Substitutions in a nanobody designed against an FMN-binding protein

The target was an FMN-binding protein from Gammaproteobacteria: MVREILGHKLGALRVRYWPRNGRSAWILEETGKEQPITVGLVVENGRLLRLSVLIYRESRGDEVRHPFFTDQFKGARLNGTRLDRSIDGVSGATLSVRALTRLAALALYFAGELP

The starting nanobody, numbered sequentially along its chain like the target, was: QVQLQESGGGLVQAGGSLRLSCAASGGTISRYGLAWFRQAPGKAREFAAGITWDGRYTDYEDSVKGRFTISRDNAKNTMYLQMNSLKPEDTAVYYCAATRGPGNIIFVNDPGYSYWGKGTQVTVSS

Backbone model:
């Protein structure tokens, strides 16, 4: 499942996790083009409440940090290995958009796997 | 319920070595991700080292990287922490922990772990 969501074999996945009364917060990382992107995610009842780009290390595509992009993830659910919606991209940031979309799906998956 | 028990702590001179063990009972740890945390006097408990369920991947806090080695022996239902080149700042109670979450994840904070040992004291004298 994790490999299917990420589109590559999982290495060590270093994760911070905070459960709170049916809601959970996650800090996950995935490489965009060349550098890792650190992303915060909040999940509740199988829905993504929030996606925040915490650290962005690339010289291009910083627009993915802006709410006009990140707000697209609000309310998303996992359908199989993909989100239940299309995420409109950002010109010049295709790999970063892909990474963020994959991390959103991954957080939803992890939240559903924990009691 | 899995129960965890640390052993191997004690007093050691700076520069010395210790090997901690974490024995599990009441169930197998073979599918769990495992970690060592430590708590120095007056400080919050902090992640020291983690290992995936199959032992393929490990992670370390920067302050112990290169000096500490986490390992596991699923056949013996036991995890280990080899601590070399010990420093006075390594003085702490060391806890082993196991997660019921996906075993291919290394959680680096306390809420990721469901089972905890009682801790073993390590004291490093100057």
């Amino acid at each position: 499942m994790v490999r299917e969501i990420l589109g590559h074999k999982l290495g060590a996945l270093r994760v911070r996790y905070w459960p709170r009364n049916g809601r959970s917060a996650w800090i996950l990382e995935e490489t965009g083009k060349e550098q890792p992107i650190t992303v915060g995610l909040v999940v509740e009842n199988g829905r993504l409440l929030r996606l925040s780009v915490l650290i962005y290390r690339e010289s291009r595509g910083d627009e993915v940090r802006h709410p006009f992009f990140t707000d697209q993830f609000k309310g998303a659910r996992l359908n199989g290995t993909r989100l239940d919606r299309s995420i409109d991209g950002v010109s010049g940031a295709t790999l970063s958009v892909r990474a963020l979309t994959r991390l959103a799906a991954l957080a939803l998956y992890f939240a559903g796997e924990l009691p | 319920q899995v129960q965890l028990q640390e052993s191997g702590g004690g007093l050691v001179q700076a520069g010395g070595s210790l090997r901690l063990s974490c024995a599990a009972s009441g169930g197998t740890i073979s599918r769990y991700g495992l970690a060592w945390f430590r708590q120095a006097p007056g400080k919050a408990r902090e992640f020291a080292a983690g290992i995936t369920w199959d032992g393929r991947y490990t992670d370390y806090e920067d302050s112990v990287k290169g000096r500490f080695t986490i390992s596991r022996d699923n056949a013996k239902n036991t995890m280990y922490l080899q601590m070399n080149s010990l420093k006075p700042e390594d003085t702490a109670v060391y806890y082993c922990a196991a997660t019921r979450g996906p075993g291919n994840i290394i959680f680096v904070n306390d809420p990721g772990y469901s089972y905890w040992g009682k801790g073993t004291q390590v004291t490093v004298s100057s």

All structures and binding effects described here were predicted by computation, and none should be taken as an experimental result.

1. The double substitution F107Y+V108A, in CDR3, was predicted to be strongly deleterious. In the starting design, binder Phe107 rested on Val15 and Tyr17 of a target β-strand, while Val108 lay against target Arg14 and Arg16 and shared a backbone hydrogen bond with Val15. The variant could not be placed reliably on the target. An added hydroxyl in a hydrophobic spot or the loss of packing at 108 could each have been responsible, but the two were not separated.

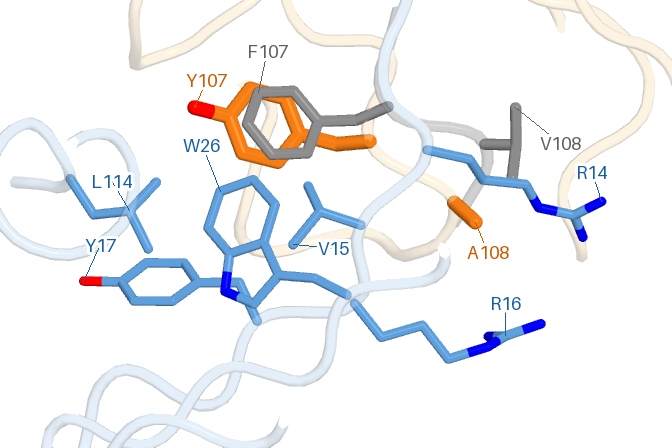
F107Y+V108A is shown near target Arg14, Val15, Arg16 and Tyr17, with old side chains in gray, new ones in orange and target residues in blue. Only one of the repeated predictions is pictured each time, with dashes for its possible hydrogen bonds; the text follows the consensus of the predictions, so the two can differ.

2. With I105V, the modelled interface deteriorated. Binder Ile105 sat against Leu13 and Val15 on the target strand and Phe110 on a target helix, and valine still reached all three. Elsewhere, binder Asn109 and Pro111 picked up target Trp18, while Tyr57 lost target Ala12 and Pro111 lost target Pro19. Being one carbon shorter, valine probably filled this hydrophobic patch less well.

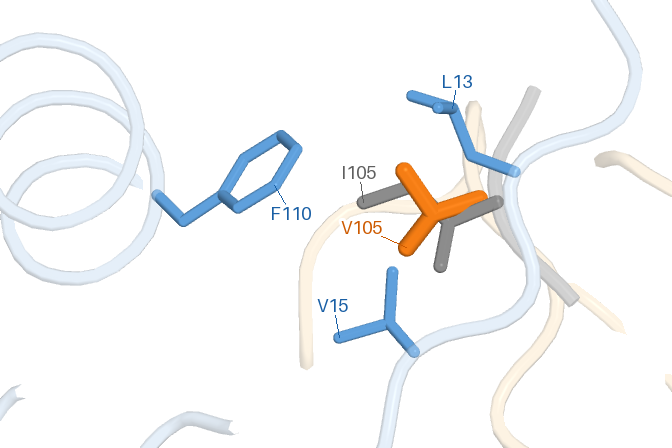
I105V is shown with target Leu13, Val15 and Phe110.

3. P102R was predicted to be severely damaging. Binder Pro102 had leaned on the ring of target Phe110, and with arginine in its place no dependable binding pose emerged. In this design, the loop may have relied on the proline's nonpolar contact with the helix, for which a flexible, charged side chain would be a poor replacement.

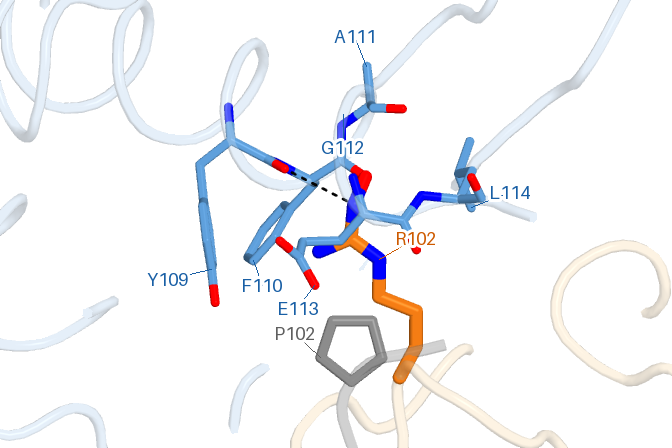
P102R is shown beside the target segment from Tyr109 to Leu114.

4. For I105D, the prediction was a highly deleterious effect. Where binder Ile105 had nestled among target Leu13, Val15 and Phe110, the aspartate variant found no convincing fit. Burying a carboxylate there would mean stripping away its water without offering it a polar partner. Together with the valine result, this suggested a need for both hydrophobicity and sufficient bulk.

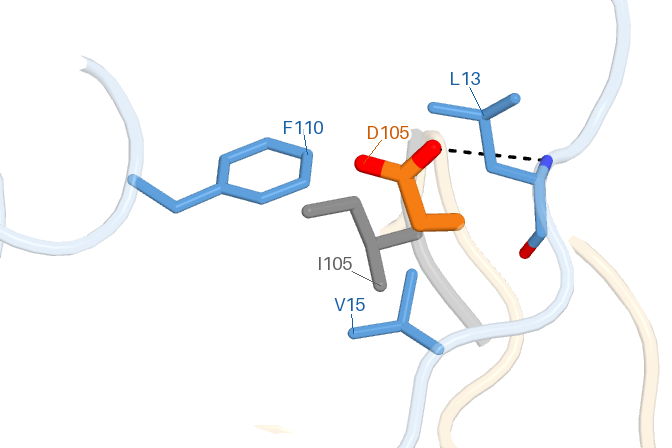
I105D is shown among target Leu13, Val15 and Phe110.

5. N109Y made the modelled interface far worse. Binder Asn109 lay against target Arg16 and formed a hydrogen bond to the backbone of target Tyr17, whereas the variant's position on the target was uncertain. A short amide is well suited to meeting an exposed backbone, and tyrosine, with its polar group at the far end of a ring, probably could not do the same.

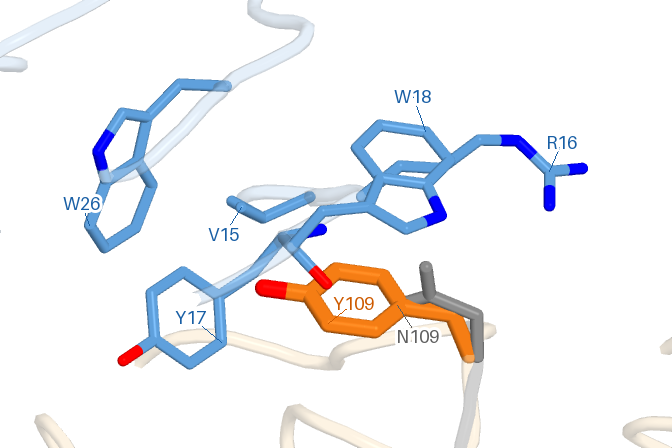
N109Y, laid onto the earlier design's pose, is shown near target Arg16, Tyr17 and Trp18.

6. The substitution I106L was predicted to be neutral, and the starting design remained the current lead. Binder Ile106 made backbone hydrogen bonds with target Leu13 and Val15. Leucine kept only the one to Val15, while a new backbone hydrogen bond appeared between binder Tyr60 and target Arg14. Position 106 seemed to work mainly through its main chain, leaving some freedom in the side chain.

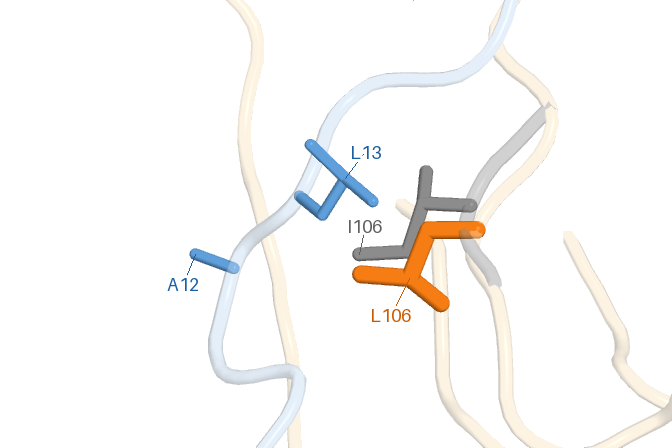
I106L is shown next to target Ala12 and Leu13.

7. G101V was predicted to be beneficial, and this variant became the current lead. Binder Gly101 had only grazed target Leu114, but valine settled against both Leu114 and Phe110. Its binder neighbour Pro102 gave up its own contact with Phe110. The gain plausibly came from placing a compact, nonpolar side chain on a hydrophobic surface that glycine could not cover.

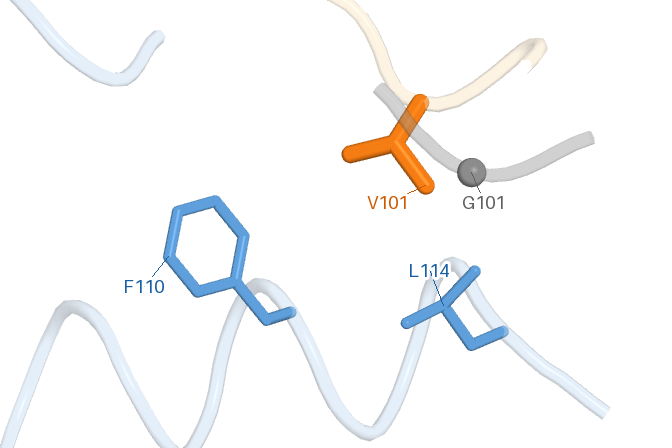
G101V is shown with target Phe110 and Leu114.

8. When N104R+V108F was added, the modelled interface improved, and both substitutions were carried forward. Binder Arg104 retained the backbone hydrogen bond to target Leu13 that asparagine made in the previous lead, although it brought a positive charge close to target Arg3. Binder Phe108, like the valine before it, lay on target Arg14 and Arg16 and hydrogen-bonded through its backbone to Val15. An aromatic ring can cover more of an arginine side chain and interact with its charge, which might have helped. The partners were essentially unchanged, however, and neither substitution was tested alone, so neither could be credited.

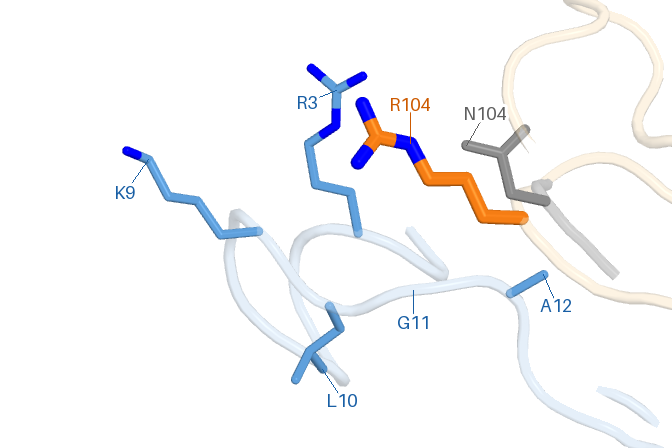
N104R is shown near target Arg3, Lys9, Leu10, Gly11 and Ala12.

9. G103F was predicted to be tolerated but brought no advantage, so it was not kept. Binder Gly103 had no consistent partner, whereas phenylalanine reached target Tyr109, Phe110, Glu113 and Leu114. At the same time, binder Pro111 came away from target Tyr17. The new packing may have been offset by that loss, a reminder that touching more of the target need not improve a design.

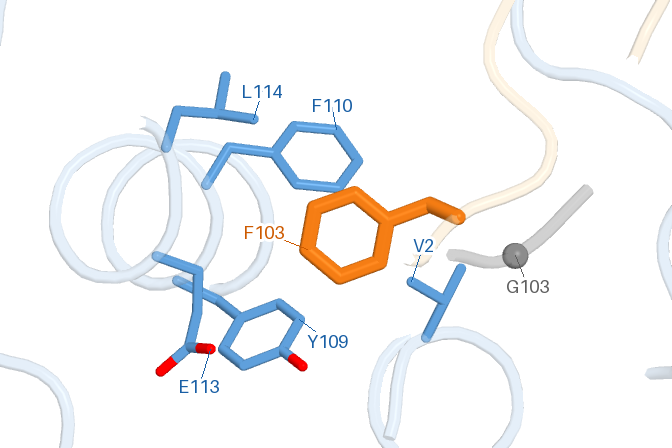
G103F is shown with target Val2, Tyr109, Phe110, Glu113 and Leu114.

10. P102R, now made in the current lead, was predicted to be advantageous and was retained. Here binder Pro102 only brushed target Val2 and Tyr109, and arginine made no lasting contact with the target, so the contacts did not explain the gain. The same substitution had been severely damaging in the starting design, where the proline rested on target Phe110. With Val101 covering that ring, the proline may have become dispensable, although positions 104 and 108 had also changed in the meantime.

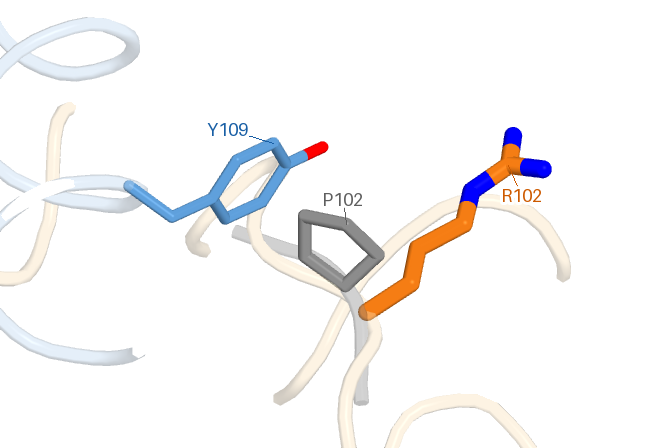
P102R is shown near target Tyr109.

11. N109M was predicted to be very damaging. In the current lead, binder Asn109 still lay on target Arg16 and hydrogen-bonded to the backbone of Tyr17, and with methionine the complex could not be modelled with confidence. Methionine can pack along an arginine but has no amide to offer a backbone, which pointed to the hydrogen bond as the likely missing feature.

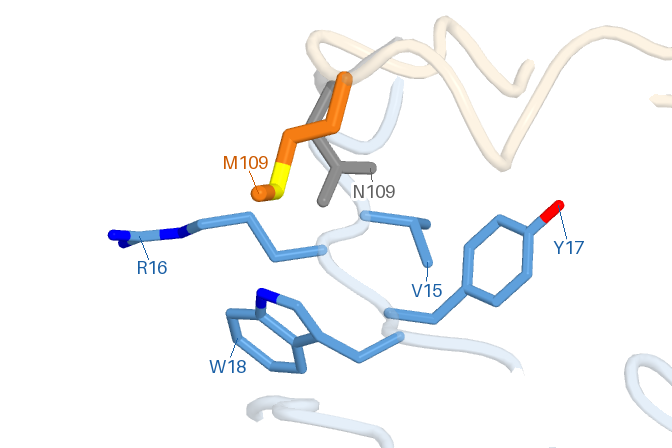
N109M is shown with target Val15, Arg16, Tyr17 and Trp18.

12. With N109H, the modelled interface deteriorated sharply. No reliable pose replaced the one in which binder Asn109 met target Arg16 and the Tyr17 backbone. Histidine can both donate and accept hydrogen bonds, so polarity alone was apparently insufficient. Its ring is bulkier than an amide and presents its polar atoms at different distances and angles.

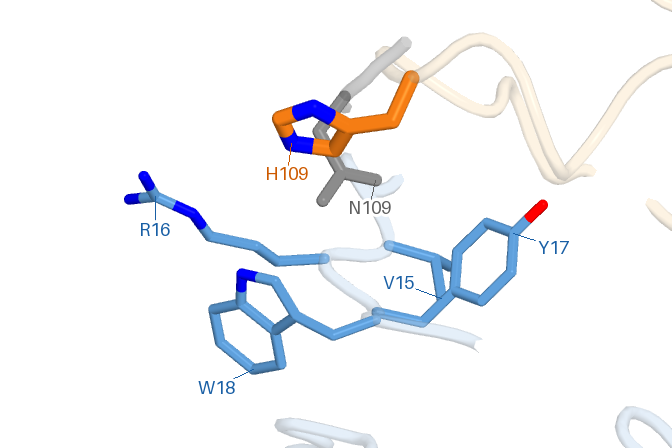
N109H is shown near target Val15, Arg16, Tyr17 and Trp18.

13. The effect of G112T was predicted to be strongly deleterious. Binder Gly112 made only glancing contact with target Tyr17, and threonine packed against that ring. However, binder Val101 lost target Phe110, and binder Ile105 lost target Leu13. A branched side chain here may have shifted the loop, buying a local contact at the expense of the hydrophobic patch.

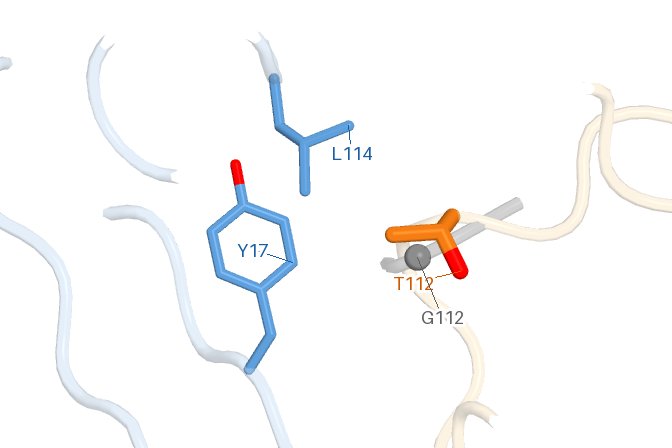
G112T is shown with target Tyr17 and Leu114.

14. N109Y, repeated in the current lead, was again predicted to be highly damaging. The lead's Asn109 contacted target Arg16 and the backbone of Tyr17, while the tyrosine variant once more lacked a trustworthy pose. Unlike the result at position 102, this one survived the changes elsewhere in the loop, suggesting a local requirement for asparagine's size and hydrogen-bonding geometry.

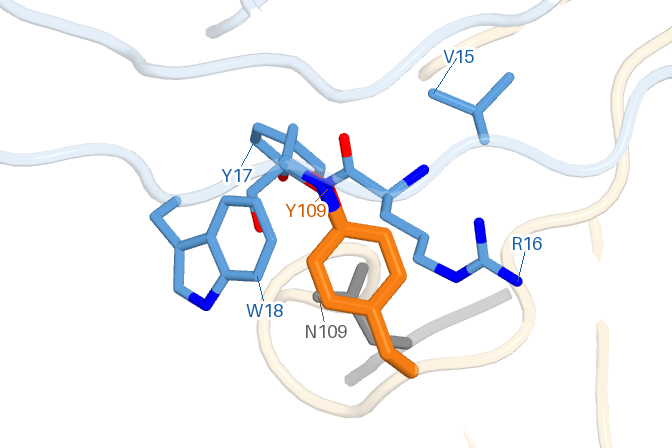
N109Y is shown beside target Val15, Arg16, Tyr17 and Trp18.

15. G112I was predicted to be deleterious, though less so than threonine. Whereas binder Gly112 scarcely met target Tyr17, isoleucine packed on both Tyr17 and Leu114. Binder Val101 again lost target Phe110, but this time Ile105 held on to Leu13. Both β-branched replacements thus seemed to disturb the loop's seating, with isoleucine's additional nonpolar contact perhaps recovering part of the cost.

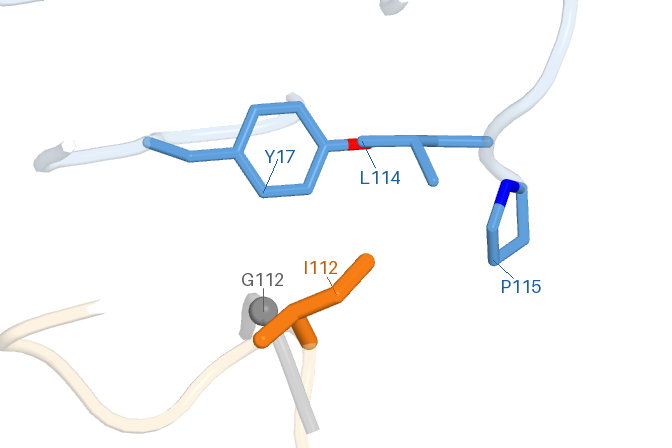
G112I is shown with target Tyr17, Leu114 and Pro115.

16. For I106M, the predicted effect was neutral, and the current lead stood. Binder Ile106 now touched target Ala12 as well as making backbone hydrogen bonds with Leu13 and Val15. Methionine kept those bonds but dropped the Ala12 contact, and binder Asp59 no longer packed against target Arg14. As with leucine, the main chain appeared to matter more than the exact side-chain shape.

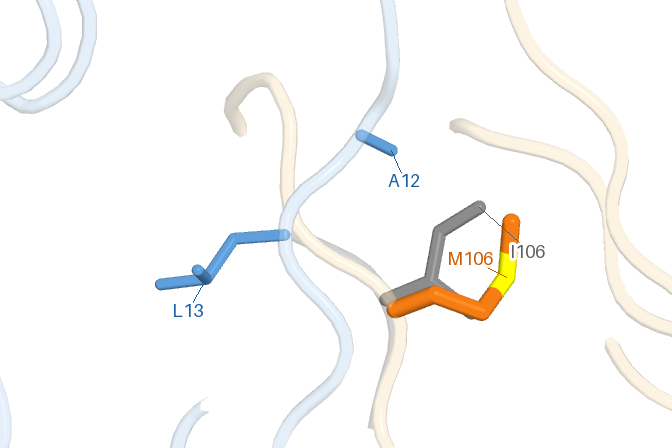
I106M is shown beside target Ala12 and Leu13.

The best design overall carried G101V+P102R+N104R+V108F. It was predicted to be far better than the starting nanobody, and its interface was modelled with confidence.

Its sequence was: QVQLQESGGGLVQAGGSLRLSCAASGGTISRYGLAWFRQAPGKAREFAAGITWDGRYTDYEDSVKGRFTISRDNAKNTMYLQMNSLKPEDTAVYYCAATRVRGRIIFFNDPGYSYWGKGTQVTVSS

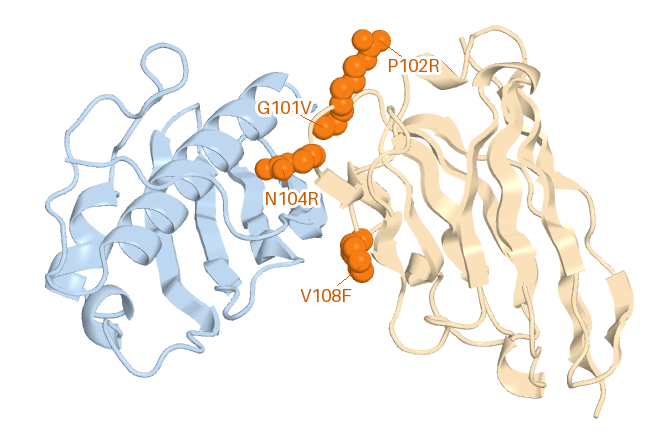
The final complex is shown with the target in pale blue, the binder in pale orange and the side chains that differ from the start as orange spheres.

Taken together, the predictions favored a CDR3 that ran along the target strand, with binder residues 104, 106 and 108 making backbone hydrogen bonds to target Leu13 and Val15. Isoleucine, leucine and methionine all served at 106. Binder Arg104, which touched target Leu10 in the final model, and Phe108, which lay over target Arg14 and Arg16, were supported only as a pair. In CDR2, Tyr57 rested on target Gly11 and Ala12, and Asp59 formed a salt bridge with target Arg14, but neither was varied.

The predictions also favored nonpolar side chains over the surface formed by target Leu13, Val15, Tyr17, Phe110 and Leu114. That meant valine rather than glycine at binder position 101, and isoleucine rather than a shorter or charged residue at 105. Binder Phe107 and Pro111 added packing around target Tyr17, though neither was tested alone. Asparagine was strongly preferred at binder position 109, where it met the Tyr17 backbone.

The changes to avoid, on these predictions, were tyrosine, methionine or histidine at binder position 109, β-branched residues in place of Gly112, and the combination F107Y+V108A. Arginine at 102 was favored only in the later loop, where Val101 covered target Phe110. Above all, the models favored keeping the hydrophobic patch covered and the backbone hydrogen bonds in place over adding contacts that displaced existing ones.